Editing a minibinder against 6-carboxy-5,6,7,8-tetrahydropterin synthase

The target was 6-carboxy-5,6,7,8-tetrahydropterin synthase from the bacterial candidate phyla, or possibly one domain of it: MNLQASYTFDAAHRIRGHAGKCAYLHGHTYHLELTVTAEALDGLGMVMDFDDLREVVRKAVLDRWDHATLLAADDPLAPAIVAVQGDAPDRVVRLEGNPTAELLTREAWNAIERALPAHVDLERVAVRETPMCGASLTRTPA

The starting design was this 71-residue minibinder: GNYDTLSFILFQLEIFALLQAVARYLMRQLEEADDDSEEARREREEEIAEVEEQLRQFEEEYEEYEEMARQ

This is the structural model for those sequences.
């Protein structure tokens, strides 16, 4: 049985080394989509409670990325933004490479997987920059 | 809907303001850093040029964003 949920967050990012406008800081309303599964339903007949799933995703991903600036860890803009935003240093998120849809999907997968209850498996995560453009990871069966 | 569009527009205006602040900060760092290496100075100048290019493009759209935010 698969359970599906979708969330949004606003974030700025840039892709260093890009030949076009993506090299400049710009924002998206991202869509985070996920699918979870379990081998057995709980005592109420659910994979898990949707409110609990929302809290997992909120703490693992949305609180960190919503209204944040997502940058490669070595991006020189990061210290400049921290300096001008002063009292909100967690509004800059440094990642292990360019903050592409692919990297964000992998980071969201890892964070959510660690935070899910032990009986719930992560089946799919997708991060979309627009309704038409995104990346996804799907669990590979063992 | 209209809430999603307004939120997006307001966020774009926040990014514009942030880029202006970053540009001013980088310019002050360039003017005050007597002991920076040539590489560090060049990198800062490149970041300023990148930020200024984005600001120029936002200027073309800025009036549109402001008008939409009022609605």
């Amino acid at each position: 049985m698969n359970l599906q949920a979708s969330y949004t967050f606003d974030a700025a990012h840039r892709i260093r080394g890009h030949a076009g406008k993506c090299a400049y800081l710009h924002g998206h309303t991202y869509h985070l989509e996920l699918t979870v599964t379990a081998e057995a339903l709980d005592g109420l007949g659910m994979v898990m409670d949707f409110d609990d799933l929302r809290e997992v995703v909120r703490k693992a991903v949305l609180d960190r990325w919503d209204h944040a600036t997502l940058l490669a860890a070595d991006d020189p803009l990061a210290p400049a933004i921290v300096a001008v935003q002063g009292d909100a240093p967690d509004r800059v998120v440094r990642l292990e490479g360019n903050p592409t849809a692919e990297l964000l999907t992998r980071e969201a997968w890892n964070a959510i997987e660690r935070a899910l209850p032990a009986h719930v498996d992560l089946e799919r995560v997708a991060v979309r920059e627009t309704p038409m453009c995104g990346a996804s990871l799907t669990r590979t069966p063992a | 809907g209209n809430y999603d569009t307004l939120s997006f527009i307001l966020f774009q205006l926040e990014i514009f303001a942030l880029l202006q602040a970053v540009a001013r900060y980088l310019m002050r760092q360039l003017e005050e850093a007597d002991d920076d290496s040539e590489e560090a100075r060049r990198e800062r100048e490149e970041e300023i040029a990148e930020v200024e290019e984005q600001l120029r493009q936002f200027e073309e759209e800025y009036e549109e964003y402001e008008e939409m935010a009022r609605q």

Every structure and every change in binding was computed, not measured.

Round 1. The first edit was Q54->E, in the binder's second helix. This variant was predicted to bind about as strongly as the reference, meaning the best design so far, here the starting one. Q54 had rested against target Y24 and L25 and hydrogen-bonded to the L25 backbone. Glutamate kept the packing but traded the hydrogen bond for a salt bridge with target R14, apparently an even exchange. The edit was not kept.

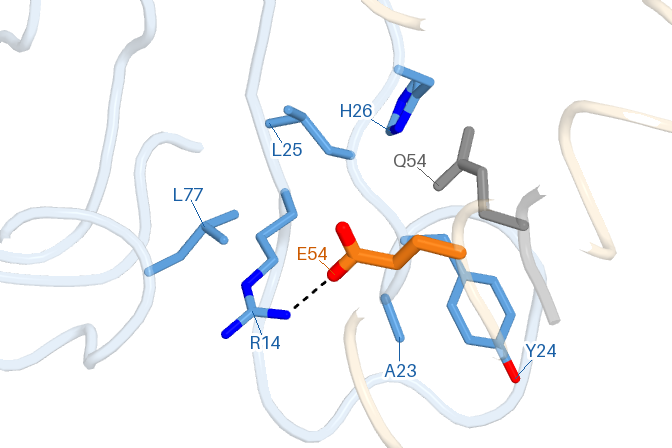
Q54->E near target R14, Y24 and L25, with the old side chain in gray, the new one in orange and target residues in blue. Only one of the repeated predictions is pictured each time, with dashes for its possible hydrogen bonds; only those that persist from model to model count as bonds in the text.

Round 2. With S7->I, F11->H, L18->Y and E47->V, the binder was predicted to hold the target less tightly. In the reference, S7 had hydrogen-bonded to target D10, F11 and L18 had supplied packing from the first helix, and E47 had paired with target R14. The variant could not be placed reliably on the target, so its contacts were unknown and no single edit could be blamed. All were dropped.

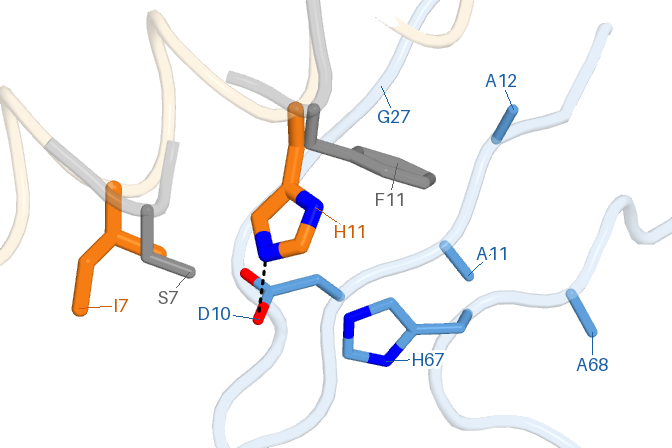
F11->H and S7->I, with target D10, A11, A12, G27 and H67.

Round 3. The complex with the binder bearing Q54->L was predicted to be looser than with the reference, and the edit was discarded. No dependable binding arrangement emerged. A leucine side chain can make neither glutamine's hydrogen bond nor glutamate's salt bridge, which suggested that this position preferred a polar tip.

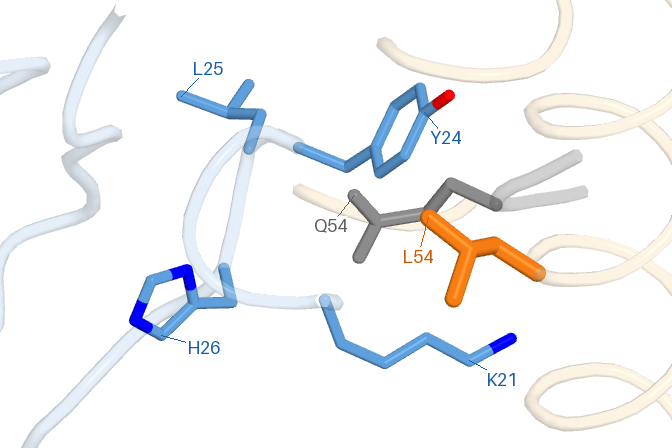
Q54->L beside target K21, Y24, L25 and H26.

Round 4. In the variant with S7->R and F16->Y, both in the first helix, the predicted bond with the target was stronger. Where serine had only hydrogen-bonded to target D10, the longer, positively charged arginine lay against that aspartate, formed a salt bridge with it and hydrogen-bonded to T8 on the same target strand. Binder position 16 had no lasting contact before or after. Arginine was thus the likelier cause, although the edits were not separated here. Both entered the reference.

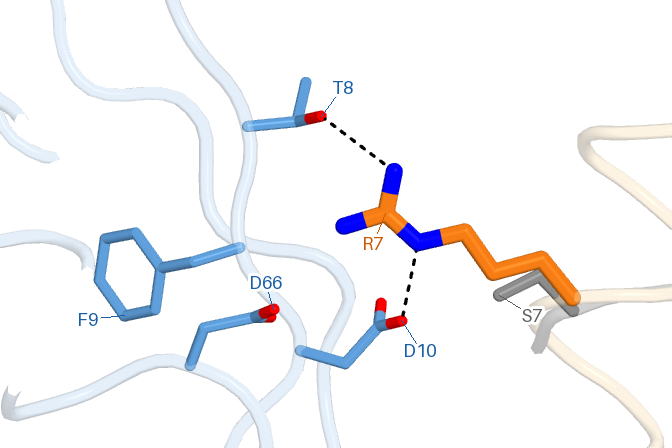
S7->R with target T8, F9 and D10.

Round 5. With F11->R and L18->Y, the binder was expected to bind far less tightly. F11 had nestled among target D10, A11, A12, G27 and H67, and L18 against I81 and Q85 on a target helix. The variant had no trustworthy placement. Burying a charge where the ring had been, or crowding the helix with tyrosine, could each have been responsible. Neither edit was kept.

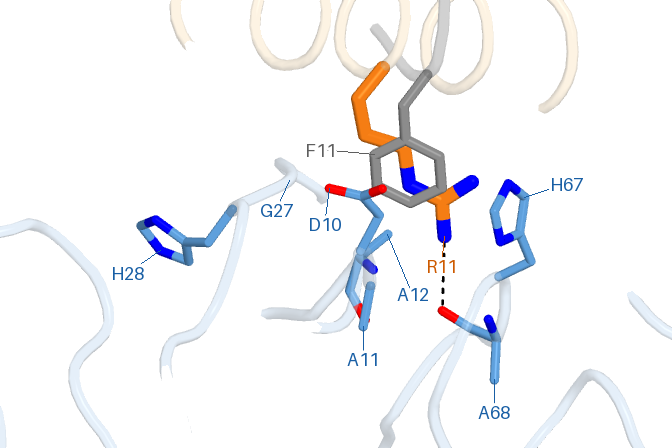
F11->R among target D10, A11, A12, G27 and H67.

Round 6. The complex carrying E47->I, in the second helix, was predicted to be about as tight as the reference. By now E47 only grazed target R14, P76 and L77, so there was probably little to lose with its charge. Isoleucine settled against target P76, and binder L26 met target A80, without evident benefit. The reference stood.

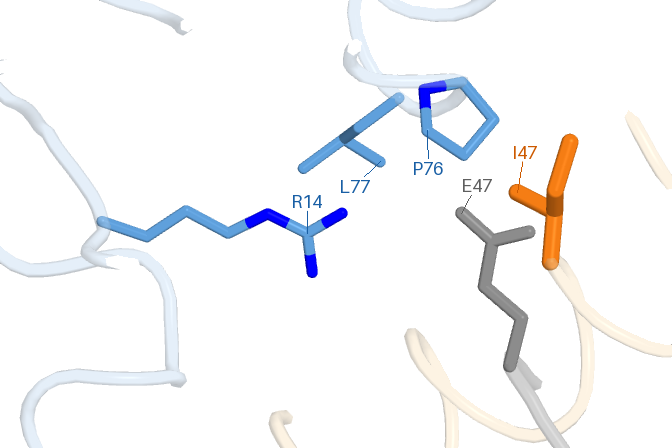
E47->I near target R14, P76 and L77.

Round 7. In the variant combining F8->L and I15->V, computed binding was stronger. Both edits shrank hydrophobic side chains on the first helix. F8 had merely brushed target T29, whereas leucine packed against target H28. Valine kept isoleucine's contacts with target A12 and L25 but gave up H26. Less bulk may have let the helix sit more comfortably, though neither edit could claim the credit alone. The pair was carried forward.

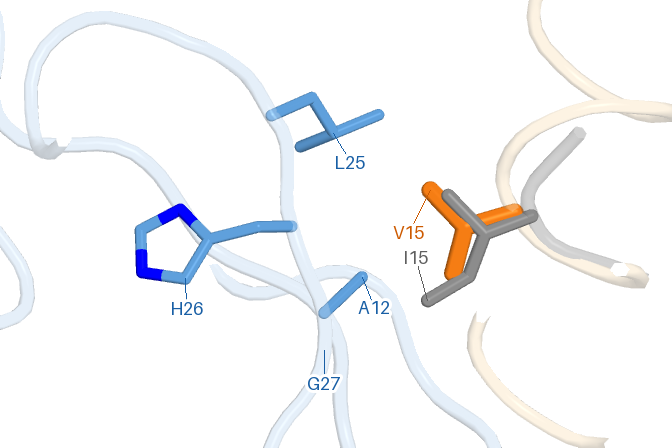
I15->V with target A12, L25, H26 and G27.

Round 8. With L19->N, the modelled binder appeared to grip the target more tightly, and it became the reference. Leucine had simply leaned on target L25, while asparagine hydrogen-bonded to the backbone of that loop residue. A short amide plausibly suited a loop with a backbone group available. Elsewhere, binder V15, L18 and F58 gained packing against target H26, L25 and Y24, respectively, while some contacts lapsed, including binder F11 with target A12 and the salt bridge from binder E50 to target R14.

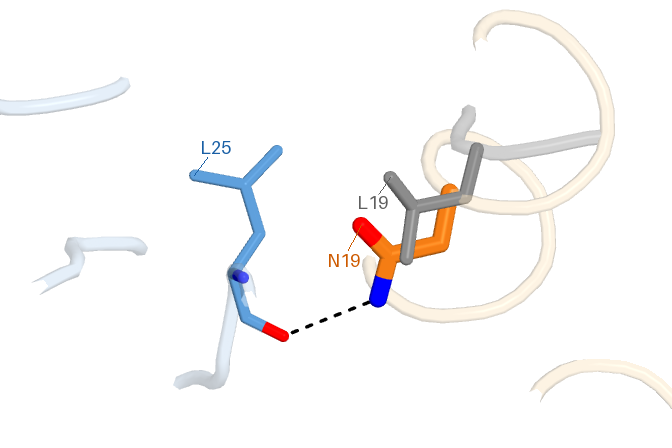
L19->N beside target L25.

Round 9. The complex formed with L8->F and N19->L, both returns to starting residues, was predicted to be looser. Phenylalanine gave up target H28 and only skimmed G27 and T29, while leucine replaced the hydrogen bond to the target L25 backbone with plain packing. This agreed with round 8 about asparagine but left the share of position 8 unsettled. The reference kept L8 and N19.

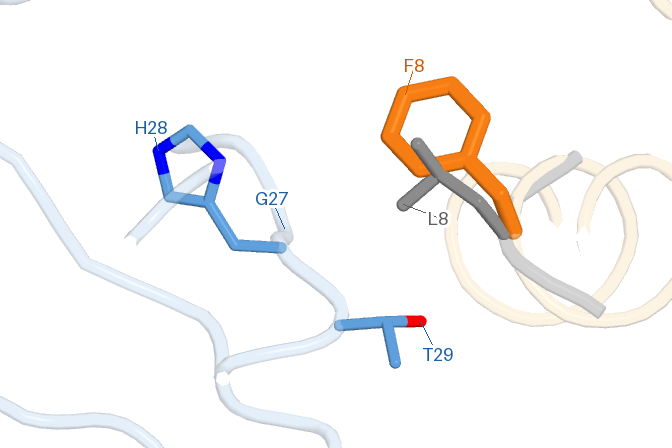
L8->F near target G27, H28 and T29.

Round 10. In the variant with D4->Y, M27->I, R44->N and E59->Q, the bond with the target was computed to be stronger, and all four edits were kept. These positions, spread over the binder's opening loop and both helices, made no persistent contact with the target before or after. Binder F11 regained its packing against target A12, but the contacts did not really explain the improvement.

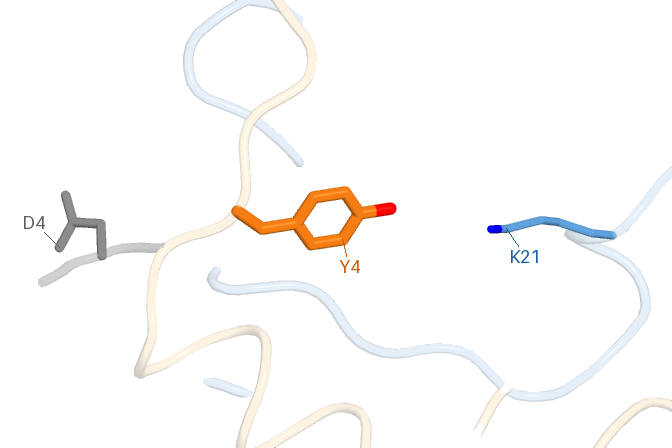
D4->Y with target K21, the old binder overlaid on the new pose.

Round 11. With F11->L and Q12->M, the binder was predicted to bind less tightly. Leucine still reached target D10, A11 and G27, but not A12 or H67, which the broader ring had covered. Methionine lay against target H26 and G27 but lacked glutamine's hydrogen bond to the G27 backbone. Either loss could have mattered, and both edits were set aside.

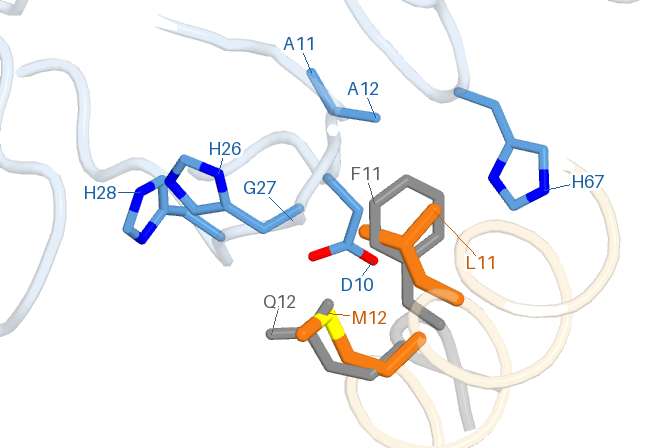
F11->L and Q12->M among target D10, A11, A12, H26, G27 and H67.

Round 12. The complex bearing L18->M was expected to be about as tight as the reference. Leucine had touched target L25, I81 and Q85, and methionine retained only I81. A flexible hydrophobic side chain on that isoleucine seemed to be enough, but with nothing gained, L18 stayed.

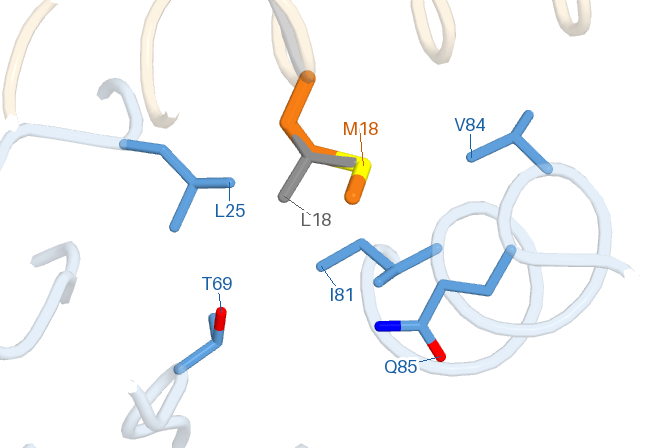
L18->M with target L25, I81, V84 and Q85.

Round 13. In the E14->R variant, predicted binding was about as strong as in the reference. Glutamate, on the first helix, had scarcely reached target H67, whereas arginine hydrogen-bonded to it. Meanwhile binder L26 lost touch with target A80, which may have offset the new bond. The edit was not adopted.

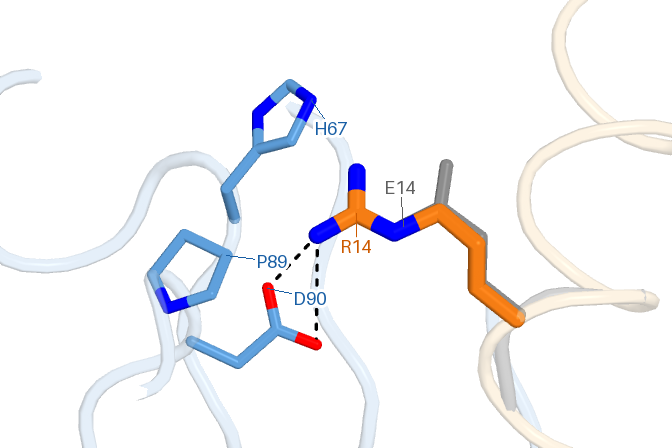
E14->R near target H67, P89 and D90.

Round 14. With Q12->Y, N19->V, Y25->M and L26->V, the binder was predicted to hold on far less tightly, and the reference remained. Q12 and N19 had hydrogen-bonded to the target backbone at G27 and L25. Binder Y25 had covered target A80, A83 and V84, with L26 also on A80. No reliable pose emerged, so the cost of replacing the amides could not be separated from that of altering the helix packing.

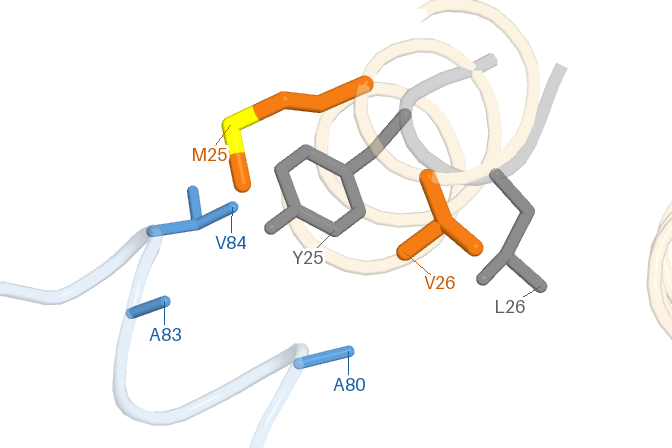
Y25->M and L26->V with target A80, A83 and V84.

Round 15. The complex with the binder bearing G1->M and V15->L was computed to be looser, and neither edit was kept. Binder position 1 had no stable contact in either form. Leucine at 15 touched target A12 and H26 but not L25, and binder R7 lost its hydrogen bond to target T8 and its packing against D10. Suspicion therefore fell on position 15.

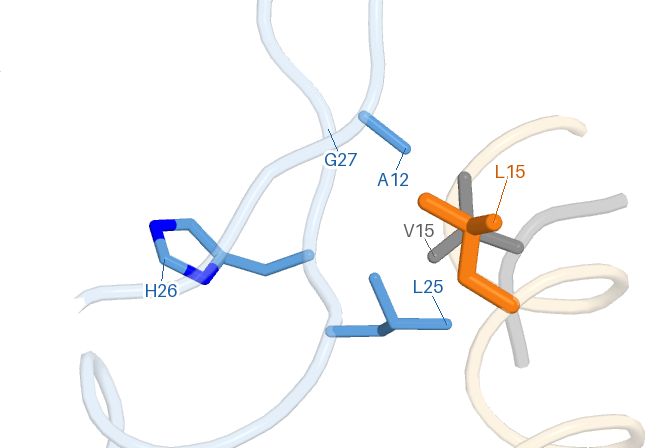
V15->L with target A12, L25, H26 and G27.

Round 16. In the variant with V15->L alone, the predicted bond was weaker, so this edit did harm without G1->M. Leucine touched target A12, L25 and H26, just as valine had. Yet binder R7 suffered the same losses as before, and binder F11 left target H67. The larger side chain probably nudged the helix and disturbed contacts farther along it. Valine stayed.

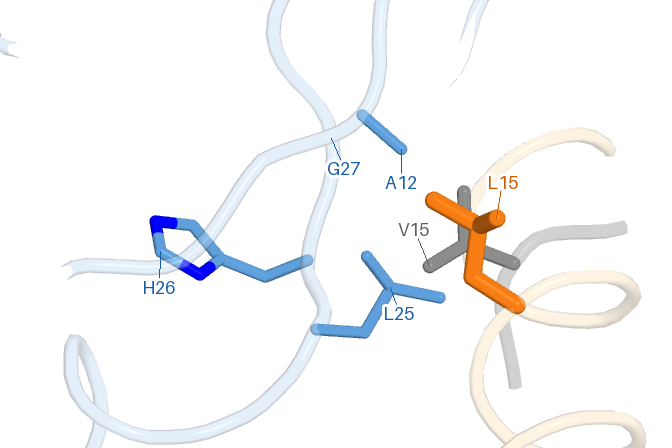
V15->L beside target A12, L25, H26 and G27.

Round 17. With R7->V, the modelled binder appeared to bind less tightly. Short and uncharged, valine hardly reached target D10 and made neither the salt bridge there nor the hydrogen bond to target T8. This supported the reading of round 4, that length and positive charge suited this strand. R7 was retained.

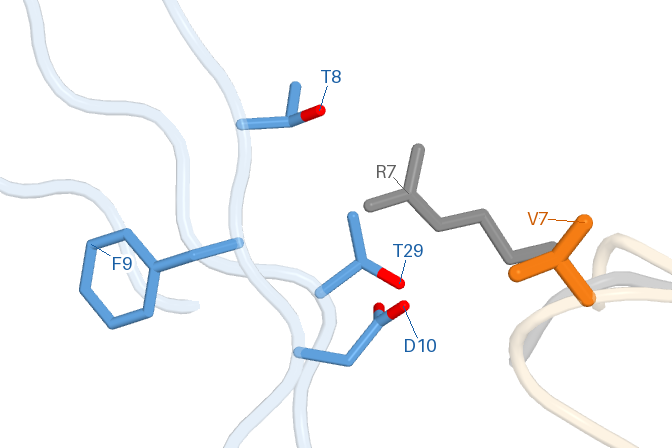
R7->V near target T8, F9 and D10.

Round 18. The complex carrying N19->R and F58->Y was predicted to be far looser, and both edits were rejected. Arginine still hydrogen-bonded to the target L25 backbone and added packing there. Tyrosine, on the second helix, only grazed target Y24, where phenylalanine had rested, and binder F11 lost target A12. These modest shifts did not fully explain so large a drop. Arginine's bulk and charge, or tyrosine's hydroxyl, may have fitted poorly.

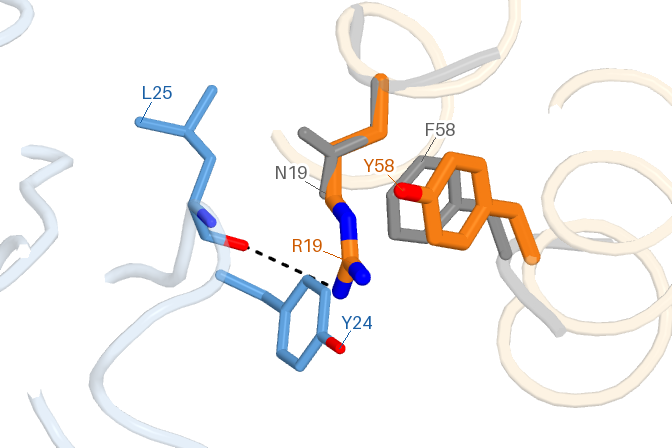
N19->R and F58->Y beside target Y24 and L25.

Round 19. In the Y3->L variant, computed binding was about as strong as in the reference. Tyrosine, in the binder's opening loop, had lain against target P131, while leucine found no regular partner. That contact therefore seemed dispensable, and the reference went unchanged.

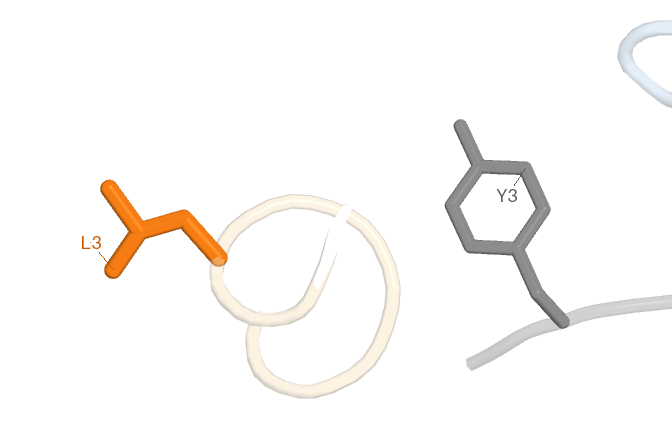
Y3->L with the old binder overlaid on the new pose and no target residue near enough to draw.

The best design overall was the one from round 10, predicted to bind far better than the start, with a confidently modelled interface. It carried D4->Y, S7->R, F8->L, I15->V, F16->Y, L19->N, M27->I, R44->N and E59->Q.

Its sequence was: GNYYTLRLILFQLEVYALNQAVARYLIRQLEEADDDSEEARRENEEEIAEVEEQLRQFQEEYEEYEEMARQ

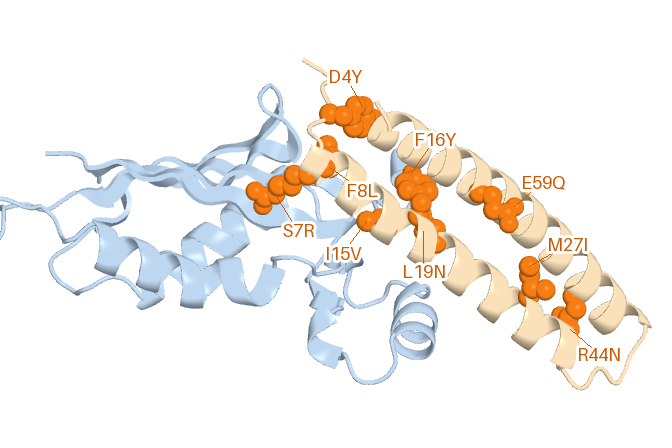
The whole final complex, with the target in pale blue, the binder in pale orange and side chains that differ from the start as orange spheres.

So what did this target want from a binder? The predictions favored an interface carried mainly by the first helix, mixing polar anchors with closely sized hydrophobic residues. The clearest preferences were for a long, positive arginine at binder position 7, facing target T8 and D10; a small valine at 15, against target A12, L25 and H26; and a short amide at 19, bonded to the target L25 backbone. Evidence from combined edits also favored leucine at 8 against target H28, phenylalanine at 11 reaching target A12 and H67, and glutamine at 12 for the target G27 backbone.

Farther along, binder L18, V22, Y25 and L26 offered a largely hydrophobic face to the target helix from A80 to Q85, with methionine tolerated at 18. The second helix met target Y24 through F58 and position 54, where glutamine or glutamate had served early on.

The predictions argued against leucine at 15 or 54, valine at 7, and combinations that replaced F11 or the amides at 12 and 19. Extra contacts from positions 14 and 47 brought no predicted gain. What the models seemed to reward was a side chain that suited its own patch of the target while leaving the main anchors in place.